Client: The target is an SRPBCC domain-containing protein, or possibly one domain of it, and the binder is a 65-residue minibinder.

Target sequence: MKTVRTEITIHAPAEKIWNILMDFEQYPYWNPFIKKISGEKKQHGKLEAFIQPEGQSGMRFRPTIQKYEPNREFQWLGNLWFSGIFDGRHSFKLIPLENGSTLFIHAEQFTGLLVTPLWRMLYAPTLKGFESMNVALKQRAETL

Starting binder: QSEEIEAIAEIIARLLLHNLGGDPDDPKFRKAMLAAIKKLAKEQGDDNEELLEELEELEEEAEEQ

Predicted structure:
């Protein structure tokens, strides 16, 4: 198992950030990494997402929501065709801080046959994509 | 990891980076990726026998479409 994990402090309440994360129709206008997302916003809900790291053609994923805890955590699990090839557990966590800000944790756990052989080529683009999204989310939450 | 595994991984990475439209079910992408992934699974040893069976089943289903 390989992990990419990022954090960013956002000067907004968790509920405001959650509402931005759940407004799937607006993702094409602000999110530089998850260019499109749609689907059922509930545990076990089915999603479709188009994820395009900078400089790449991108890929469509059809993950299933694993955790749906409003204002706290949103997690999905996707795979390439079936489990065991290339599996990604993608998570957004919101932790309220004492000053009214929120810590946003953006992580993915990768498993499957392809992960170790491709890690050298996966890590940096994924990390950059997460960090770019985190900055854009922060800007949107702090200006709305 | 061996030179063979690295070479196959490079092919897979190029397929992922240059798949227009990003559809994992595109017939040309799926065919090329399945061939490369099967080869990778064989090069990594016997621990992948169950996975190879699933990949072969998927390959047969793709040819029926």
């Amino acid at each position: 198992m390989k992990t990419v994990r990022t954090e960013i402090t956002i000067h907004a309440p968790a509920e405001k950030i959650w509402n931005i994360l759940m407004d799937f129709e607006q993702y094409p206008y602000w999110n530089p990494f998850i260019k499109k997302i749609s689907g059922e916003k509930k545990q076990h809900g089915k999603l479709e997402a188009f994820i395009q790291p900078e400089g790449q053609s991108g890929m469509r994923f059809r993950p299933t929501i694993q955790k749906y805890e409003p204002n706290r955590e949103f997690q999905w699990l996707g795979n390439l065709w079936f489990s065991g090839i290339f599996d990604g557990r993608h998570s957004f966590k919101l932790i309220p801080l004492e000053n009214g800000s929120t810590l946003f944790i953006h992580a993915e756990q990768f498993t499957g046959l392809l992960v170790t052989p491709l890690w050298r080529m996966l890590y940096a683009p994924t990390l950059k994509g997460f960090e770019s999204m985190n900055v854009a989310l922060k800007q949107r939450a702090e200006t709305l | 990891q061996s030179e063979e595994i690295e070479a196959i991984a490079e092919i897979i990475a190029r397929l992922l980076l240059h798949n227009l439209g990003g559809d994992p079910d595109d017939p040309k992408f799926r065919k090329a990726m399945l061939a490369a992934i099967k080869k990778l699974a064989k090069e990594q040893g016997d621990d992948n026998e169950e996975l190879l069976e699933e990949l072969e089943e998927l390959e047969e289903e793709a040819e029926e479409q």

What is the site like?

Consultant: It is largely hydrophobic, spanning the target's Gln56 to Arg62, the loop bearing Trp81 and Phe82, and a mostly helical stretch from Leu113 to Leu122. All structures and outcomes here are computed, not measured.

Client: Each step starts from the best design so far. First, the binder gets isoleucine in place of Leu51, which touches target Phe82 and Leu113, and lysine in place of Glu54, also on Phe82. What happens to affinity?

Consultant: Predicted affinity holds steady, so neither is kept. Ile51 adds target Gly84, while Lys54 still meets Phe82, perhaps because either charged side chain can lay its carbons against the ring.

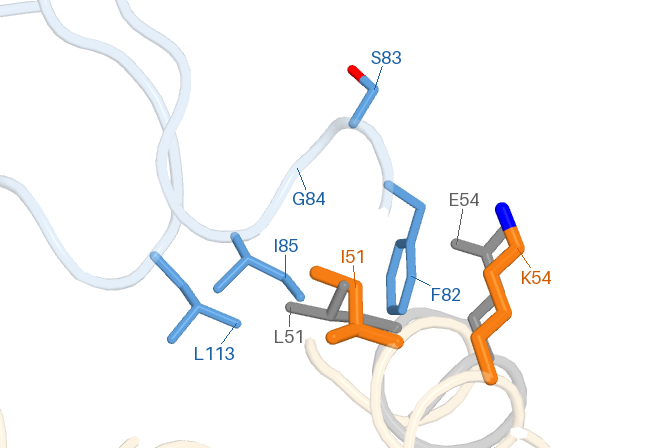
Isoleucine in place of Leu51 and lysine in place of Glu54 near target Phe82 and Leu113, with old side chains gray, new ones orange and target residues blue. Here and below, any dashes link polar atoms that lie close in one sampled model; the text goes by what most predictions agree on, which may be fewer bonds.

Client: Binder Gly22 and Pro24 hydrogen-bond to target Arg60 and Trp81, Ile37 touches Trp81, Ile85 and Leu114, and Glu54 touches Phe82. Is binding better with tryptophan in place of Gly22, isoleucine in place of Pro24, valine in place of Ile37 and phenylalanine in place of Glu54?

Consultant: No, it is predicted to be far worse, with no reliable placement of the binder. Losing glycine and proline may distort the loop, but no single change can be blamed.

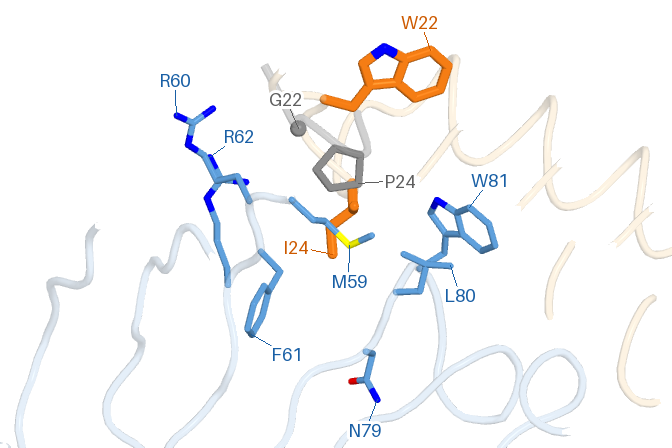
Tryptophan in place of Gly22 and isoleucine in place of Pro24, near target Arg60 and Trp81.

Client: Does the complex tighten or loosen with proline in place of Ala35, which has no lasting target contact, and arginine in place of Glu54, on target Phe82?

Consultant: The modelled complex tightens, and both carry forward. Pro35 makes no lasting contact either. Arg54 stays on Phe82, where its flat, charged tip may suit the ring, though the credit is shared.

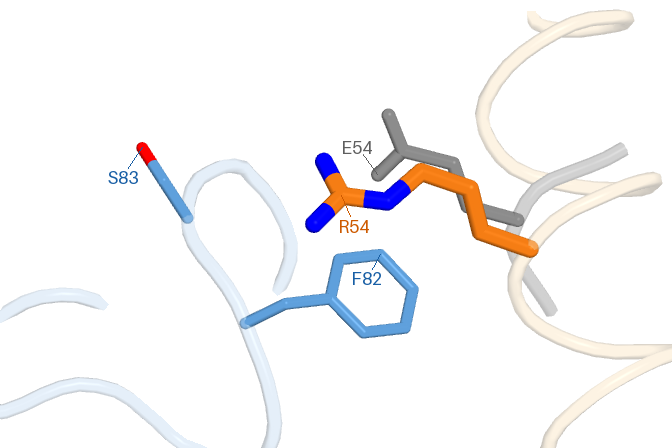
Arginine in place of Glu54, beside target Phe82.

Client: Is it favourable to put methionine in place of Leu16, which grazes target Met59 and Leu118, and valine in place of Ile37, on Trp81 and Leu114?

Consultant: Yes, the prediction is favourable, and both stay. Val37 keeps those partners, while Met16 rests on target Met59 and Phe86. Its flexible chain may fit there more easily, but its effect isn't isolated.

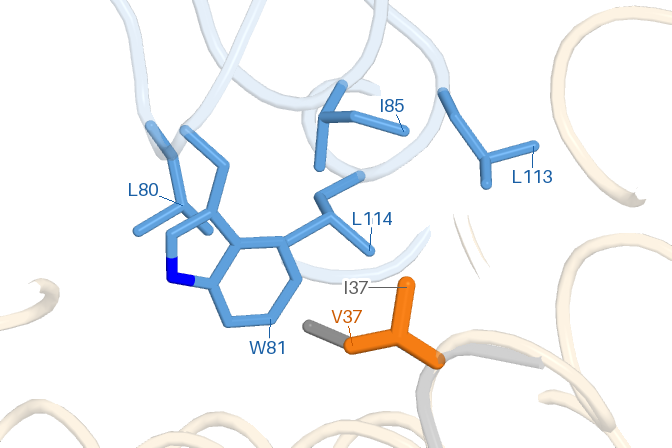
Valine in place of Ile37, near target Trp81 and Leu114.

Client: Consider phenylalanine in place of Met33, isoleucine in place of Leu51, glutamate in place of Leu55 and phenylalanine in place of Leu58. The old residues together cover target Trp81, Phe82, Gly84 and Ile85. Is this worth pursuing?

Consultant: No, predicted binding is far worse, and no dependable arrangement emerges. Glu55 would bring charge into a greasy patch, and the rings may crowd it.

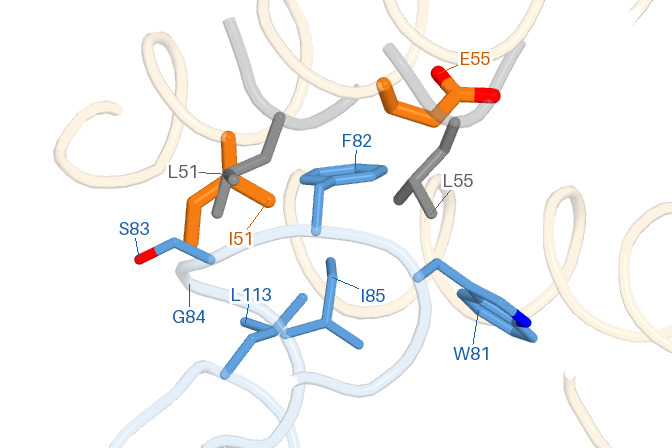
Isoleucine in place of Leu51 and glutamate in place of Leu55, near target Trp81, Phe82 and Ile85.

Client: Binder Ala13 touches target Leu118 and Met121, Pro24 meets Met59, Leu80 and Trp81, Asn48 grazes Leu113, and Leu58 covers Trp81 and Phe82. How does affinity respond to glycine in place of Ala13, lysine in place of Pro24, alanine in place of Asn48 and lysine in place of Leu58?

Consultant: Predicted affinity falls steeply. Gly13 hardly reaches its partners, Lys24 loses Met59, Ala48 loses Leu113 and Lys58 loses Trp81. Thinner hydrophobic packing is a likely cause.

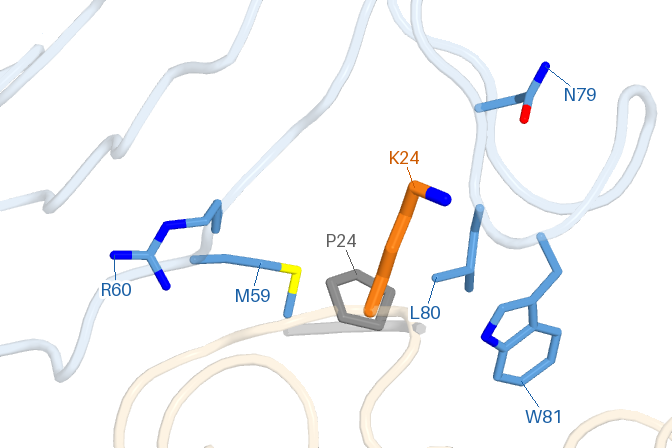
Lysine in place of Pro24, near target Met59, Leu80 and Trp81.

Client: Binder Leu17 meets target Gln56 and Ser57, Leu20 has no regular partner, Asp25 pairs with Arg62, and Gln44 meets Leu113 and Pro117. Is binding better with phenylalanine in place of Leu17, proline in place of Leu20, asparagine in place of Asp25 and methionine in place of Gln44?

Consultant: Yes, it is predicted to be better, and all four are kept. Phe17 retains the hydrogen bonds to target Ser57 and adds Met121 and Leu122, while Pro20 brushes Ser57. The ring's reach may outweigh losing the salt bridge at Asn25 and the hydrogen bond to Leu113 at Met44.

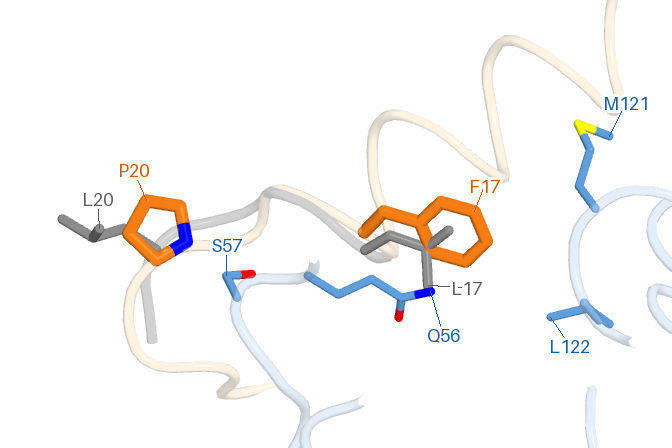
Phenylalanine in place of Leu17 and proline in place of Leu20, near target Ser57, Met121 and Leu122.

Client: Does the complex tighten with arginine in place of Ala13, against target Leu118 and Met121, and lysine in place of Arg54, on Phe82?

Consultant: The modelled complex loosens. Lys54 keeps Phe82, but Arg13 loses Leu118, and binder Phe17 loses a hydrogen bond to target Ser57. Arginine's bulk may displace the first helix, though lysine could contribute.

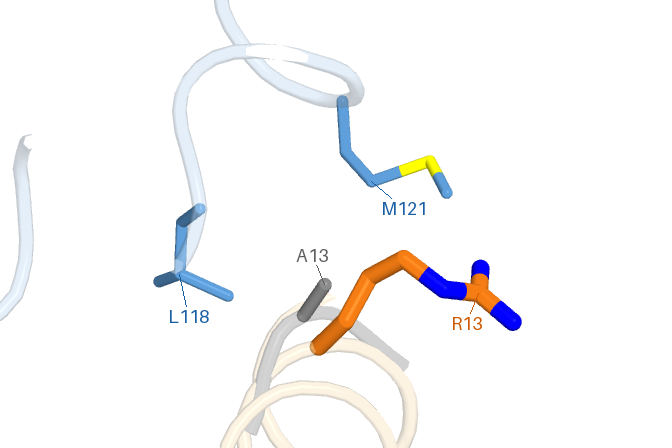
Arginine in place of Ala13, near target Leu118 and Met121.

Client: Is it favourable to have leucine in place of Gln1, which brushes target Thr116 and Pro117, and tyrosine in place of Asn48, which brushes Leu113?

Consultant: It is predicted to be neutral, so neither stays. Both pack more fully on those partners, but such peripheral contacts seem to add little.

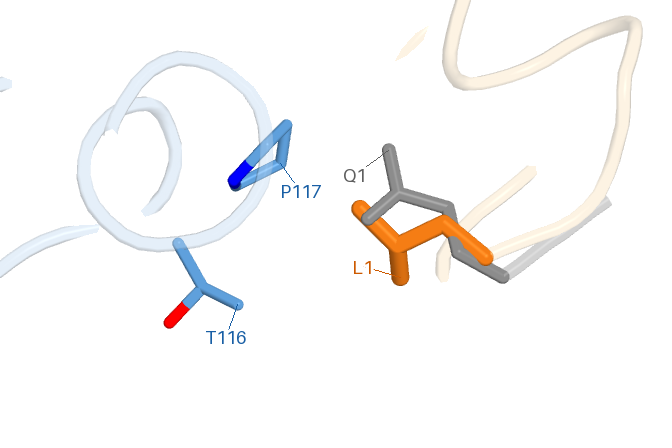
Leucine in place of Gln1, beside target Thr116 and Pro117.

Client: Binder Ala9 and Ala13 face target Pro117, Leu118 and Met121, while Arg54 and Leu55 lie on the Phe82 loop. Are leucine in place of Ala9, serine in place of Ala13, phenylalanine in place of Arg54 and alanine in place of Leu55 worth pursuing?

Consultant: No, predicted binding is much worse, and the binder shifts. Leu9 moves to target Leu113 and Leu114, Ser13 loses Met121, Phe54 adds Trp81, and Ala55 loses contact. Crowding at one spot and a gap at another could explain it.

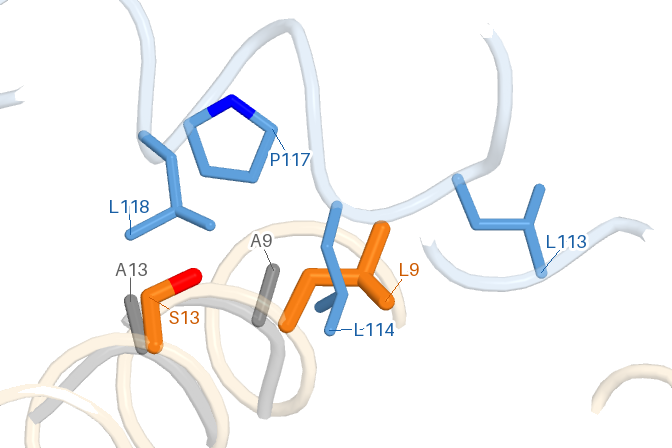
Leucine in place of Ala9 and serine in place of Ala13 near target Leu114 and Leu118, with the old binder laid onto the new pose.

Client: What happens to affinity with proline in place of Glu3, which has no lasting contact, and isoleucine in place of Leu51, on target Gly84?

Consultant: Predicted affinity holds steady, and neither is adopted. Pro3 finds no partner, and Ile51 only skims Gly84 and its neighbours, suggesting a loose fit there.

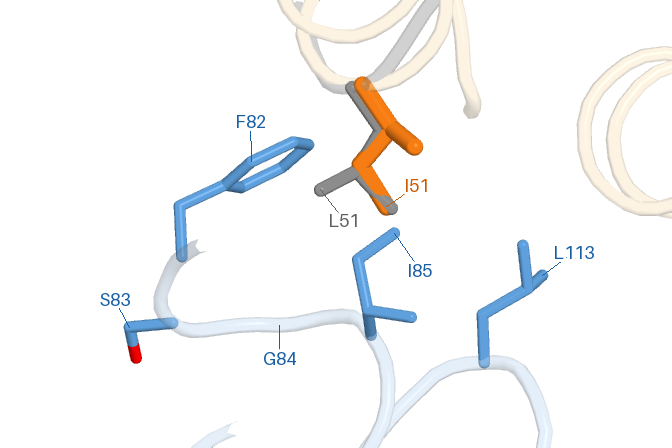
Isoleucine in place of Leu51, near target Phe82, Gly84 and Leu113.

Client: Is binding better with valine in place of Leu34, on target Trp81, and valine in place of Leu55, on Trp81, Phe82 and Ile85?

Consultant: No, the prediction is about the same, so the leucines remain. Val34 keeps Trp81, and Val55 keeps Phe82 and Ile85. Slightly smaller hydrophobic side chains apparently suffice.

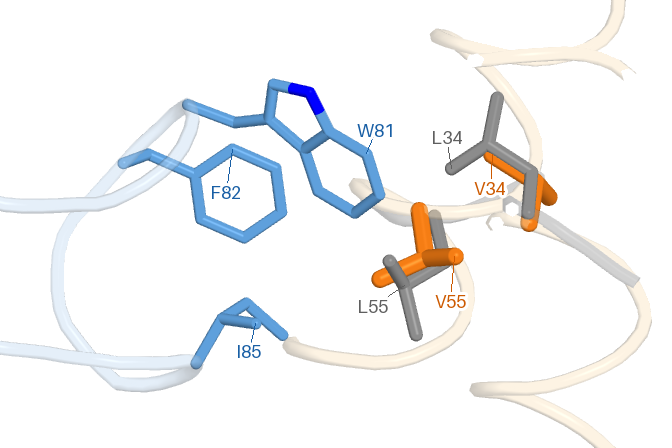
Valine in place of Leu34 and of Leu55, near target Trp81, Phe82 and Ile85.

Client: Does the complex tighten or loosen with valine in place of Met16, on target Met59 and Phe86, and tyrosine in place of Phe29, on Met59 and Trp81?

Consultant: It loosens greatly in the model. Both keep Met59, but Val16 loses Phe86 and Tyr29 loses Trp81. Valine is a poor helix former, and tyrosine's hydroxyl may sit badly in hydrophobic surroundings.

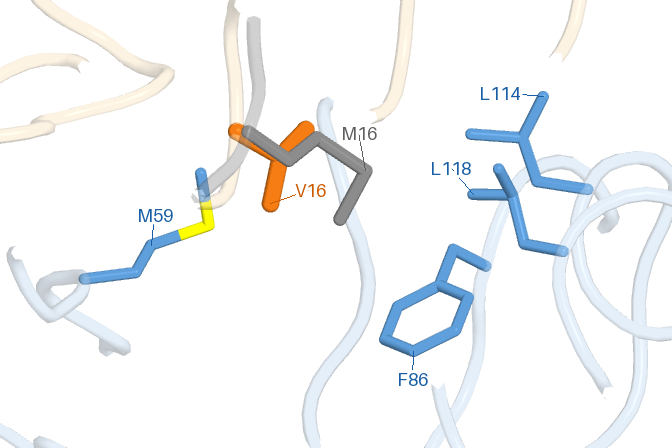
Valine in place of Met16, near target Met59 and Phe86.

Client: Are valine in place of Ile5, on target Pro117, and glutamate in place of Ala13, on Leu118 and Met121, favourable?

Consultant: They are predicted to be neutral and aren't kept. Val5 only grazes Pro117, but Glu13 holds both partners, so that position evidently accepts some larger side chains.

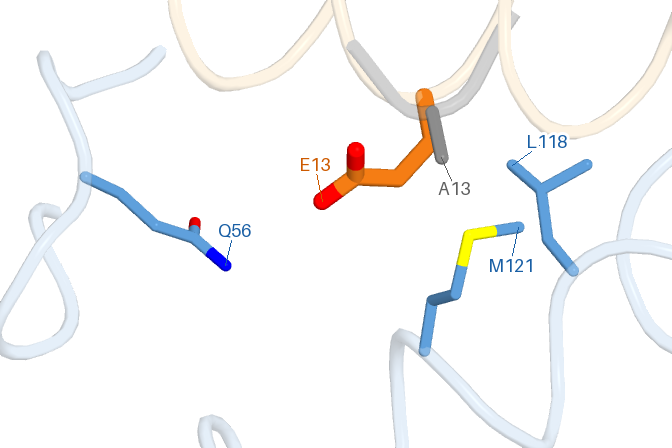
Glutamate in place of Ala13, near target Leu118 and Met121.

Client: Binder Ala9 and Ile12 cover target Leu114, Pro117 and Leu118, Gly21 brushes Phe50 and Arg60, and Met33 touches Trp81. Are leucine in place of Ala9, phenylalanine in place of Ile12, glutamate in place of Gly21 and leucine in place of Met33 worth pursuing?

Consultant: No, predicted binding is far worse. Glu21 only skims Arg60, and Leu33 keeps Trp81. Leu9 and Phe12 reach target Met121, while binder Ala13 loses both partners, suggesting that the added bulk props the helix away.

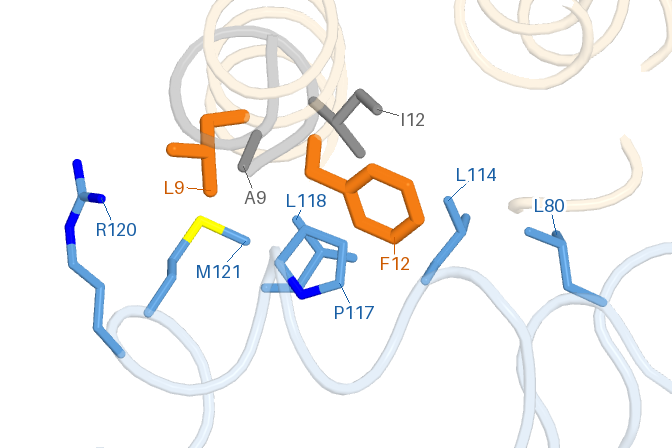
Leucine in place of Ala9 and phenylalanine in place of Ile12, near target Leu118 and Met121.

Client: What happens to affinity with leucine in place of Asp23, which forms a salt bridge with target Arg60, and tyrosine in place of Phe29, on Met59 and Trp81?

Consultant: Predicted affinity falls sharply. Leu23 cannot pair with Arg60 and merely brushes Trp81, while Tyr29 loses contact. Tyrosine here has now accompanied two large losses, which makes it suspect, though the missing charge may matter too.

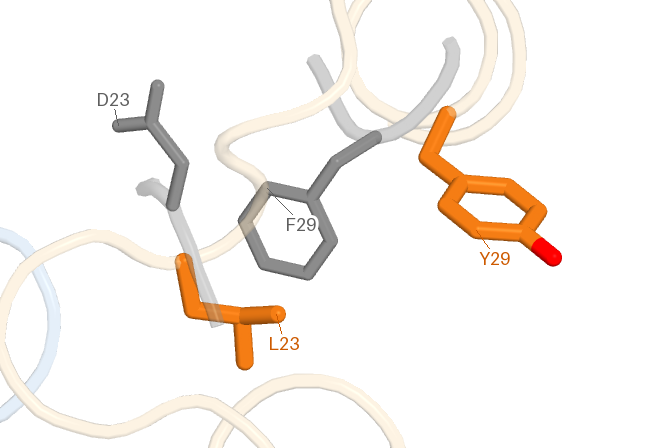
Leucine in place of Asp23 and tyrosine in place of Phe29, with the old binder laid onto the new pose.

Client: Is binding better with alanine in place of Met16, on target Met59 and Phe86, and histidine in place of Leu51, on Gly84?

Consultant: No, it is predicted to be about the same, so neither stays. Ala16 hardly touches Met59, and His51 adds Phe82. Unless histidine compensates, reaching Phe86 seems dispensable, which casts further suspicion on Tyr29 in the earlier pairing with Val16.

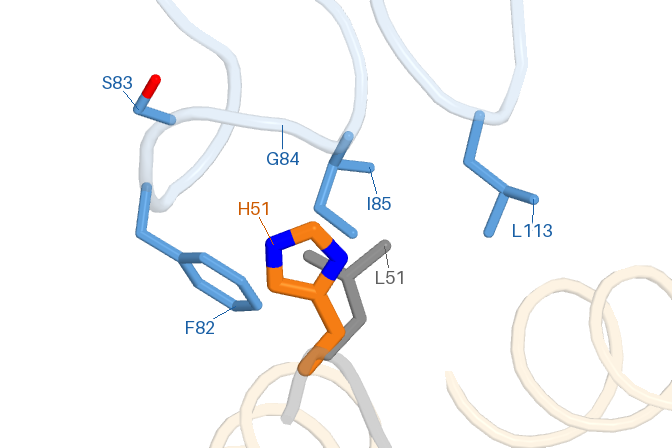
Histidine in place of Leu51, near target Phe82 and Gly84.

Client: Which design is best overall?

Consultant: The one from step seven, carrying Met16, Phe17, Pro20, Asn25, Pro35, Val37, Met44 and Arg54. It is predicted to bind far better than the start, with a confidently modelled interface.

Final binder: QSEEIEAIAEIIARLMFHNPGGDPNDPKFRKAMLPAVKKLAKEMGDDNEELLERLEELEEEAEEQ

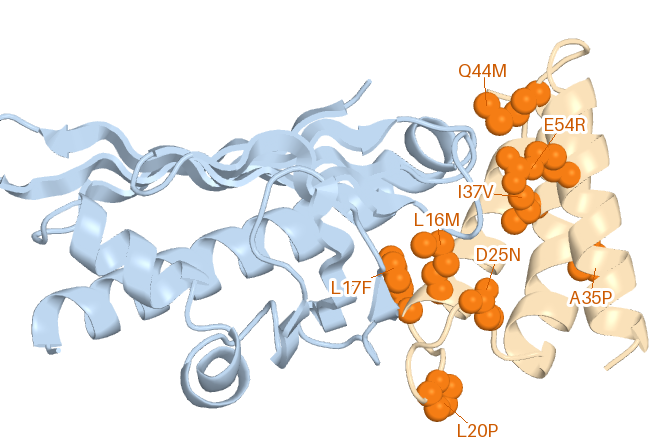
The final complex, with the target pale blue, the binder pale orange and side chains that differ from the start as orange spheres.

Client: What does this target want from a binder?

Consultant: The predictions favor broad hydrophobic coverage, though the changes came in groups and individual roles are inferred. On the binder's first helix, they favor small Ala9 and aliphatic Ile12 against target Leu118, alanine or glutamate at 13, and Phe17 reaching Met121 and Leu122 while its backbone bonds to Ser57. In the binder's loop, they favor Gly22 and Pro24 for backbone bonds to target Arg60 and Trp81, and acidic Asp23 beside Arg60.

Around target Trp81 and Phe82, they favor hydrophobic side chains at binder positions 29, 33, 34, 37, 55 and 58, with Arg54 alongside. Valine serves at 34, 37 and 55, and positions 16 and 51 allow some variety. The changes to avoid, on these predictions, are added bulk at 9 and 12, arginine or glycine at 13, tyrosine at 29, charge at 55 or 58, and replacement of the loop's Gly22, Asp23 or Pro24.